# Nanobody design against a Bacteroidota Imm33-like domain-containing protein

Target sequence, possibly one domain of the full protein: MCEKIGVKPDRPTPNSIIGLAIDSLGNGVIHGLRHPSEQNTNGWYIWSGDYSEYEDFFKPVCKEHLNEYIKIDLEKYLDLPAGYRFLIDGNQYEDVWFDESLLEI

Starting nanobody (VHH): QVQLVESGGGVVQPGRSLRLSCAASGFILQYYAMGWYRQAPGKQRELVASIELSSGRTYYADSVKGRFTISRDNSKNTMYLQMNSLKPEDTAVYYCAKLLYGGGKLKPDVWGQGTQVTVSS

Predicted complex (target, then binder):
């Protein structure tokens, strides 16, 4: 993905933390967005379907264990640097774009 | 290319109804949250109604609750705003928008060109 859109990859380490909305999975399209990294996190937040503002919507999950929850291979998207978002339906629909507001939290 | 086109605006008398349409091209409308905004002369653009992608859960501004209904027809890739019991204060340019979650809230990403709604005598 990074090569296709001409950006420098920012590969997450296997033990870095993703915010994963485990209970949302299977509810539709998969969204991801990336904030700047902090401490042990890689900045990724991933959910399916509708977003929720509940405090515990996202659970901490190690990047290396992500495929235990999501069967679709997300590796090509997870190299995208902070500020990038994606939306996929697990078939042929793919939307990837930059959102500079993600850099401002 | 991503595009939103509003239609259905016009001039109507108070108490009448209008239905606005927002046709989407270049993206699958049902995969995104969508919203209707309006801008009256001399005022800021304000959110009127929104609809979530999966649940279809809706939000309405207090000024339009019970009078306006947001909906969509995914087979036509089109969103609607049914406006009943129109009042002069509903006079505005109405915009549809593709919405994204950012910073824990929905924000507009892509706008339509707008359609004028005028409610007068």
């Amino acid at each position: 993905m990074c090569e296709k859109i001409g950006v420098k990859p920012d590969r997450p380490t296997p033990n870095s933390i993703i915010g994963l909305a485990i209970d949302s999975l299977g509810n539709g399209v998969i969204h991801g967005l990336r904030h700047p990294s902090e401490q042990n996190t890689n900045g990724w937040y991933i959910w399916s379907g509708d977003y929720s503002e509940y405090e515990d919507f996202f659970k901490p999950v190690c990047k290396e264990h992500l495929n235990e929850y999501i069967k679709i291979d997300l590796e090509k998207y997870l190299d995208l640097p902070a500020g990038y978002r994606f939306l996929i339906d697990g078939n042929q629909y793919e939307d990837v774009w930059f959102d500079e507001s993600l850099l401002e939290i | 290319q991503v595009q939103l086109v509003e239609s259905g605006g016009g001039v109507v008398q108070p108490g009448r109804s209008l239905r606005l349409s927002c046709a989407a091209s270049g993206f699958i409308l049902q995969y995104y949250a969508m919203g209707w905004y309006r801008q009256a002369p001399g005022k800021q653009r304000e959110l009127v109604a929104s609809i979530e992608l999966s649940s279809g859960r809706t939000y309405y501004a207090d000024s339009v609750k019970g009078r306006f209904t947001i909906s969509r027809d995914n087979s036509k890739n089109t969103m609607y705003l049914q406006m009943n019991s129109l009042k002069p204060e509903d006079t505005a340019v109405y915009y549809c928008a593709k919405l994204l979650y950012g910073g824990g809230k929905l924000k507009p990403d892509v706008w339509g060109q707008g359609t004028q709604v005028t409610v007068s005598s």

The site spans target strands bearing His31, Trp47, Arg85, Leu87, Asp95, Trp97 and Asp99, plus loops including Gly26–Val29, Gly49–Tyr51, Asp89 and Tyr93. Numbering is sequential along each chain, not by an antibody scheme. All structures and binding outcomes here are computed predictions, not measurements.

Each candidate adds mutations to the reference, the best nanobody so far, and replaces it only by outperforming it.

## The CDR1 edge and the CDR2 contact

Candidate 1 combines F27T, I28L and G104K. In CDR1, Ile28 rests against target Tyr93, which Phe27 only grazes; Gly104 in CDR3 brushes target Tyr51 and Glu53. The candidate underperforms in silico. It has no reliable pose, so contacts cannot explain the loss.

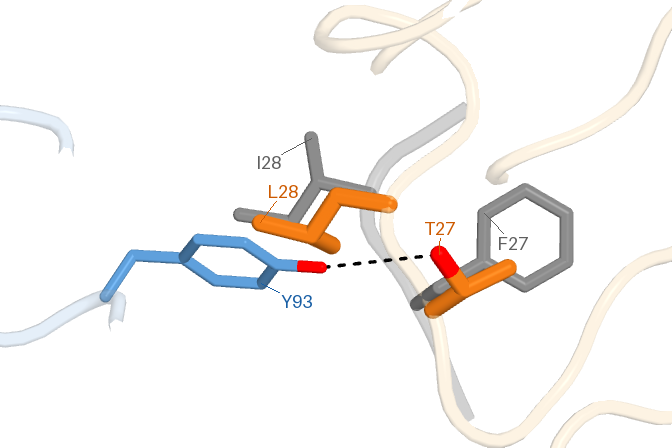
I28L and F27T near target Tyr93, with old side chains gray, new ones orange and target residues blue. Each close-up shows one of several predicted models, with close polar atoms joined by dashes; the text goes by what most predictions agree on, which may be fewer bonds.

Candidate 2 carries Q30S and L53E. Gln30 has no steady partner, while Leu53 in CDR2 lies against target Gly49 and Asp50, with a backbone hydrogen bond to the latter. The predicted effect is positive, and this becomes the reference. Binder Glu53 hydrogen-bonds to target His31 and packs against it and Gly49, while binder Leu100 gains contact with target Arg85. Ser30 stays unengaged, so the carboxylate–histidine pairing is the likelier cause, though it is not tested alone.

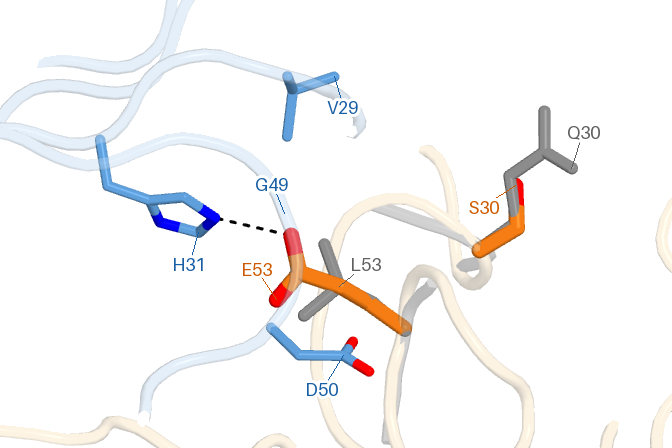
L53E and Q30S with target Val29, His31, Gly49 and Asp50.

Candidate 3 makes E53Y and L100Y, replacing that glutamate and the leucine lying on target Arg85 and Trp97. The pair is predicted to be harmful. Tyr53 bonds to the backbone of target Val29 but loses His31, and Tyr100 keeps only target Arg85. Either loss could matter.

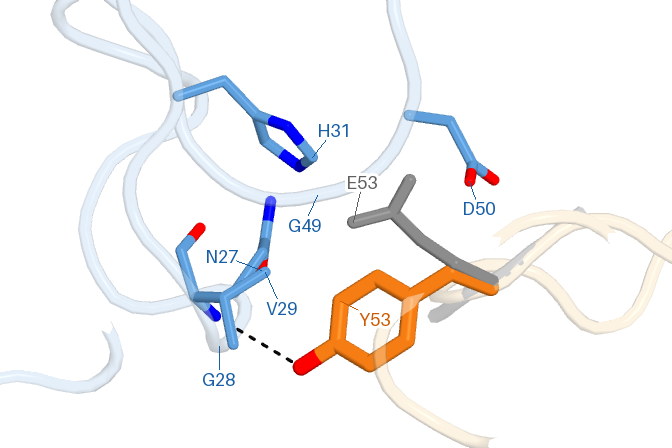
E53Y among target Asn27, Val29, His31, Gly49 and Asp50.

## Binder Tyr31 and positions in CDR2 and CDR3

Candidate 4 pairs Y31I with E53Y. Binder Tyr31 nestles against target Val29, Leu87, Asp89 and Tyr93 and hydrogen-bonds to Asp89; binder Glu53 engages target His31. This candidate underperforms badly in silico and cannot be placed confidently. The drop exceeds that of candidate 3, which shares E53Y, hinting that Tyr31 matters.

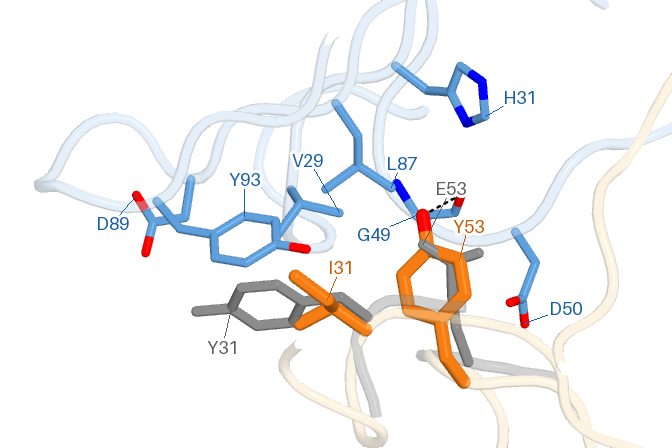
E53Y and Y31I with target Val29, His31, Leu87, Asp89 and Tyr93.

In candidate 5, Y31T replaces the same tyrosine, and L100Q the leucine contacting target Arg85 and Trp97. The predicted effect is strongly negative, and no dependable pose emerges. Threonine is probably too short to cover the nonpolar patch and reach target Asp89, though glutamine may share the blame.

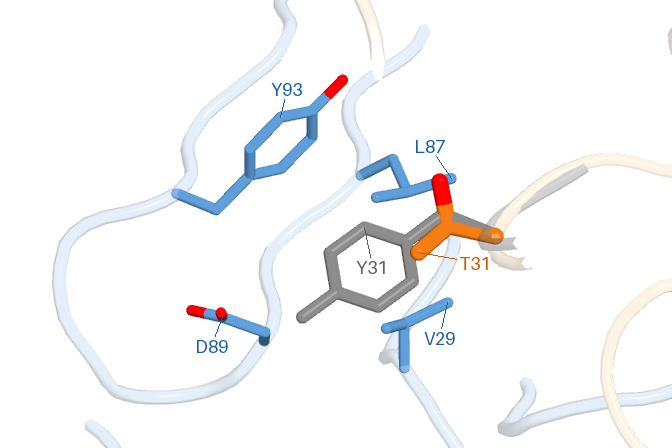
Y31T laid onto the reference pose, beside target Val29, Leu87, Asp89 and Tyr93.

Candidate 6 introduces R57K and G102T. Arg57 lacks a stable contact, and Gly102 skims target Leu33 and Arg85. The mutations are predicted to be harmless, without a gain, so neither is kept. Lys57 remains free, while Thr102 hydrogen-bonds to target Asp99, perhaps merely replacing a bond to water.

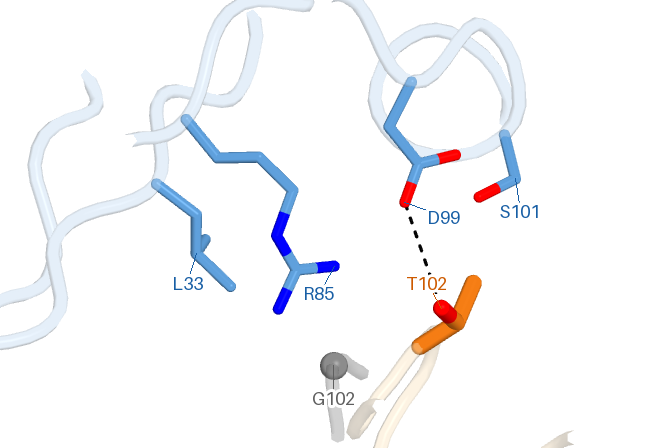
G102T with target Leu33, Arg85, Asp99 and Ser101.

Candidate 7 joins Y31V, at the tyrosine bonded to target Asp89, with S54E. Ser54 hydrogen-bonds to the backbone of target Asn27, touches Gly49 and makes a backbone bond to Asp50. The candidate underperforms by a wide margin in silico, its pose uncertain. Losing the ring is again a plausible cause, as is putting a carboxylate near target Asp50.

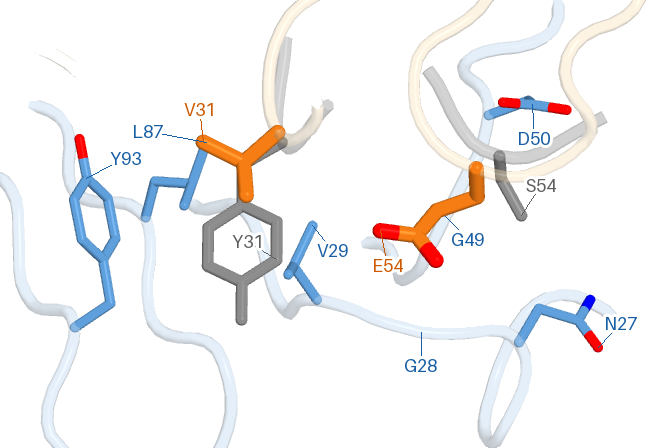
Y31V and S54E with target Asn27, Val29, Asp50, Leu87 and Tyr93.

## The target's Asn27 and Asp50 loops, and Tyr93

Candidate 8 brings S54W, L100A and G104Y. Ser54 bonds to target Asn27 and Asp50, Leu100 lies on target Arg85 and Trp97, and Gly104 in this reference has a backbone hydrogen bond to target Tyr51. The candidate outperforms in silico, and all three mutations carry forward. Trp54 spreads over target Asn27, Gly28 and Gly49 and keeps the backbone bond to Asp50, whereas Ala100 and Tyr104 make only glancing contacts. Glycines leave backbone exposed for a flat ring to cover, which may explain the gain, although no mutation is isolated.

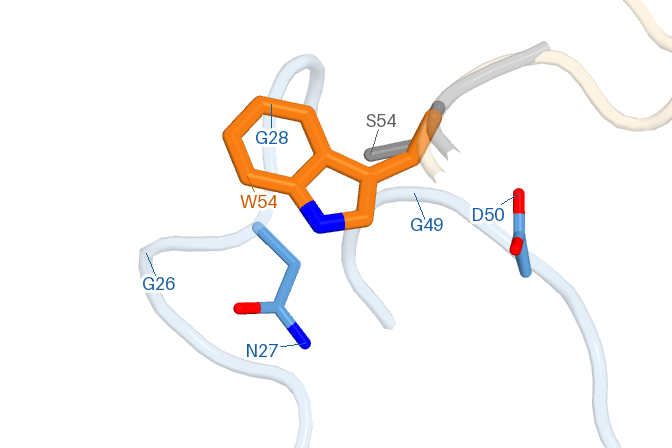
S54W with target Gly26, Asn27, Gly28, Gly49 and Asp50.

Candidate 9 applies W54S, Y101F and Y104G. Trp54 covers that glycine-rich surface, and Tyr104 grazes target Tyr51 and Glu53. Tyr101 leans on target Trp47 and Tyr51, with a backbone bond to Arg85. The predicted effect is negative. Ser54 regains its bond to target Asn27, Phe101 trades target Trp47 for target Glu53, and binder Lys107 sits near the like charge of target Arg85. Lost tryptophan packing may contribute.

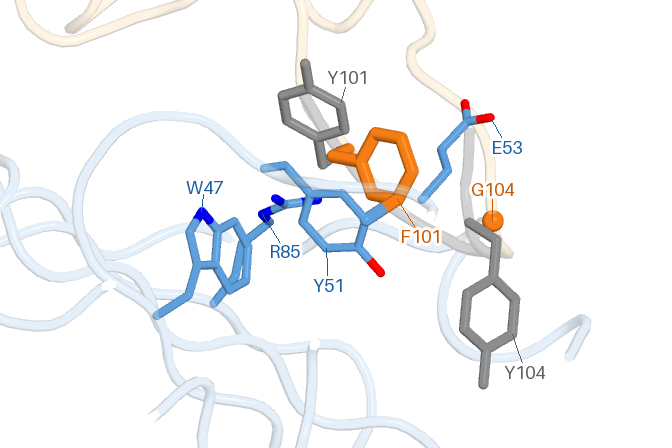
Y101F and Y104G with target Trp47, Tyr51, Glu53 and Arg85.

Candidate 10 contains I28F and S55H. Ile28 meets target Tyr93 through packing and a backbone hydrogen bond; Ser55 bonds to target Asp50 through both backbone and side chain. Together they are predicted to be very harmful mutations, leaving no trustworthy pose. Either ring may be too bulky for its position.

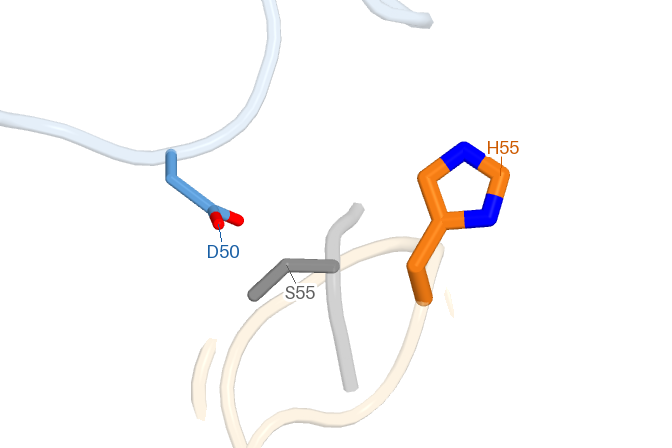
S55H laid onto the reference pose, near target Asp50.

Candidate 11 makes I28T, at the isoleucine against target Tyr93, and A100D, at an alanine just reaching target Arg85. It underperforms severely in silico, with placement unresolved. Threonine offers less nonpolar surface, and aspartate may be costly to strip of water even near an arginine.

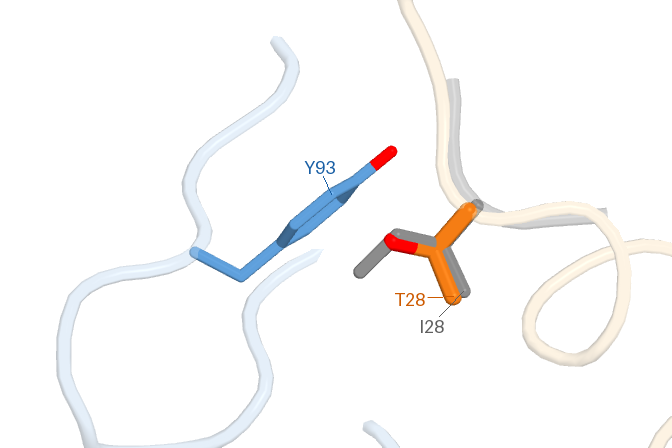
I28T beside target Tyr93.

Candidate 12 has I28L and W54Y, changing the residues that lie on target Tyr93 and on target Asn27, Gly28 and Gly49, respectively. The predicted effect is neutral, and the reference stands. Both replacements preserve the contacts, suggesting that similar side chains suffice. Candidate 1's loss therefore more likely reflects F27T or G104K.

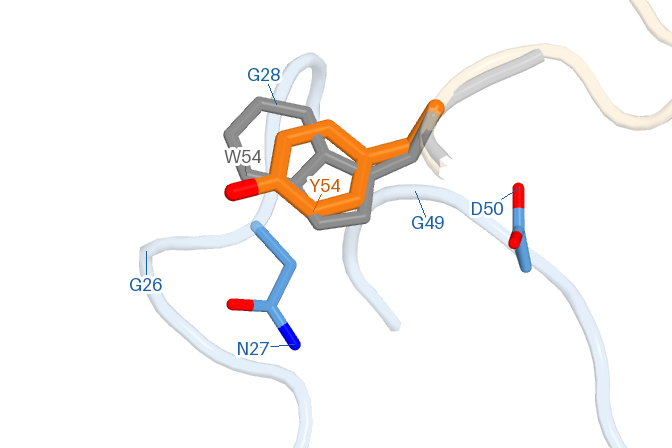
W54Y with target Gly26, Asn27, Gly28, Gly49 and Asp50.

## The target's strands and Tyr51

Candidate 13 couples S55G with Y101I. Ser55 bonds to target Asp50, and Tyr101 contacts target Trp47, Tyr51 and Arg85. A large negative effect is predicted. Ile101 retains those partners, but Gly55 keeps only the backbone bond. The missing serine hydroxyl, or a more flexible CDR2, could be responsible.

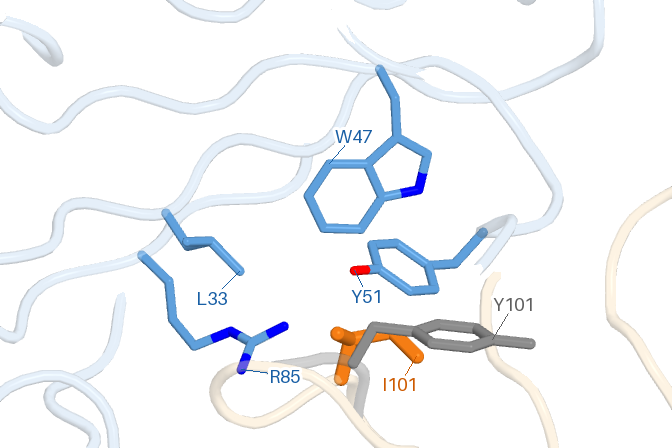
Y101I with target Leu33, Trp47, Tyr51 and Arg85.

Candidate 14 carries Y32L and G102P. Tyr32 sits against target Leu87 and hydrogen-bonds to Tyr93 and Asp95; Gly102 lightly touches target Leu33 and Leu102. The combination is predicted to be highly harmful. Leu32 keeps target Leu87 but has no hydroxyl for the bonds, a likely cost. Pro102 makes only faint contacts and may also constrain CDR3.

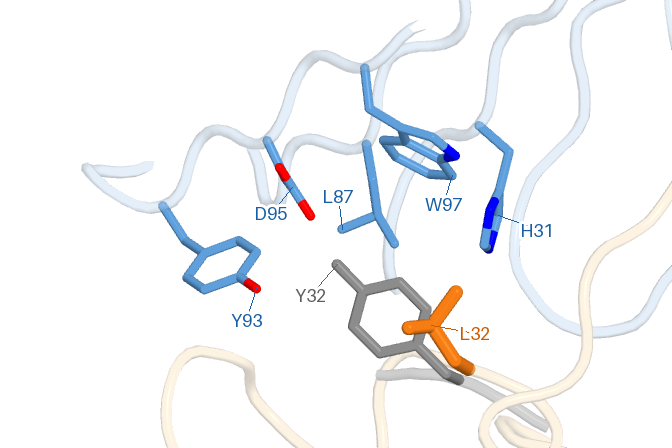
Y32L with target His31, Leu87, Tyr93, Asp95 and Trp97.

Candidate 15 combines F27E and E53S. Phe27 grazes target Tyr93, while binder Glu53 contacts target His31, Gly49 and Asp50. In silico it underperforms heavily, without a convincing pose. Serine probably cannot reach the histidine, and a charge replacing Phe27 might unsettle CDR1.

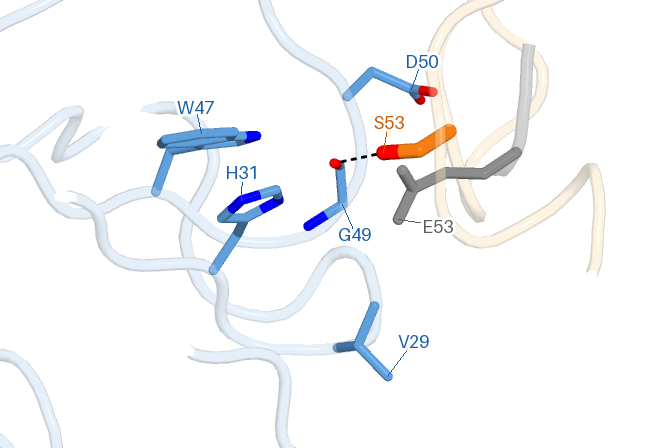
E53S with target Val29, His31, Trp47, Gly49 and Asp50.

Candidate 16 introduces I28P and Y101F, where Ile28 adjoins target Tyr93 and Tyr101 adjoins target Trp47 and Tyr51. These are predicted to be harmful. Pro28, lacking an amide hydrogen, loses the backbone bond to target Tyr93 but still packs there. Phe101 again loses target Trp47. The missing bond is a plausible cause, but the effects are not separated.

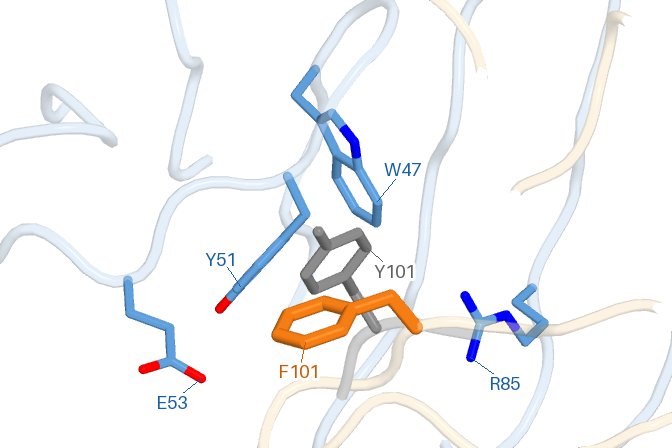
Y101F with target Trp47, Tyr51, Glu53 and Arg85.

Candidate 17 pairs Y101K with D109L. Tyr101 rests on target Trp47 and Tyr51, while Asp109 scarcely reaches target Trp97. The candidate outperforms the reference in silico and replaces it. Lys101 keeps target Tyr51 and the backbone bond to Arg85, so the Trp47 contact appears dispensable. Leu109 packs against target Trp97, and binder Lys107 gains packing with target Asp99. Leucine plausibly suits the indole face better than aspartate does, though either mutation could supply the gain.

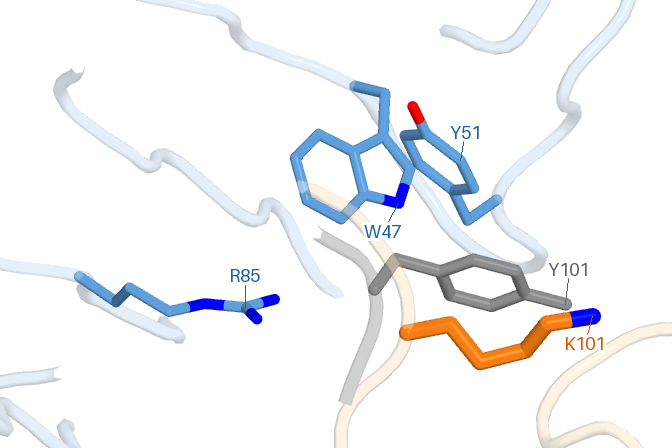
Y101K with target Trp47, Tyr51 and Arg85.

## The whole interface

Candidate 17 is the best overall, carrying Q30S, L53E, S54W, L100A, Y101K, G104Y and D109L. It far outperforms the start in silico, with a moderately confident predicted interface.

Final sequence: QVQLVESGGGVVQPGRSLRLSCAASGFILSYYAMGWYRQAPGKQRELVASIEEWSGRTYYADSVKGRFTISRDNSKNTMYLQMNSLKPEDTAVYYCAKLAKGGYKLKPLVWGQGTQVTVSS

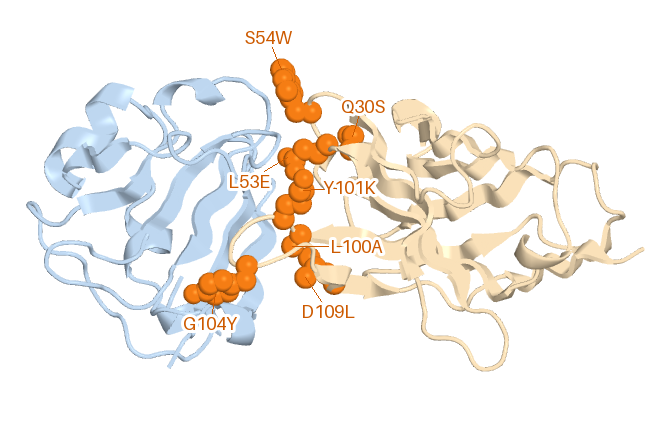
The final complex, with target pale blue, binder pale orange and side chains differing from the start as orange spheres.

In CDR1, the predictions favor isoleucine or leucine at 28 against target Tyr93, and tyrosines at 31 and 32 that cover target Leu87 while bonding to Asp89 and Asp95. In CDR2, they favor glutamate at 53 for target His31, tryptophan or tyrosine at 54 over the target's glycines, and serine at 55 for target Asp50. In CDR3, the favored design has Lys98 and Lys107 forming salt bridges with target Asp95 and Asp99, though neither lysine is varied, and leucine at 109 on target Trp97. Binder position 101 keeps a backbone bond to target Arg85 and need not be aromatic.

Because mutations come in combinations, advice on single positions is inferred. With that caveat, the predictions favor keeping binder Phe27 and avoiding smaller replacements for Tyr31 or Tyr32, tyrosine or serine at 53, loss of the Ser55 hydroxyl, aromatic, polar or proline residues at 28, and tyrosine, glutamine or aspartate at 100.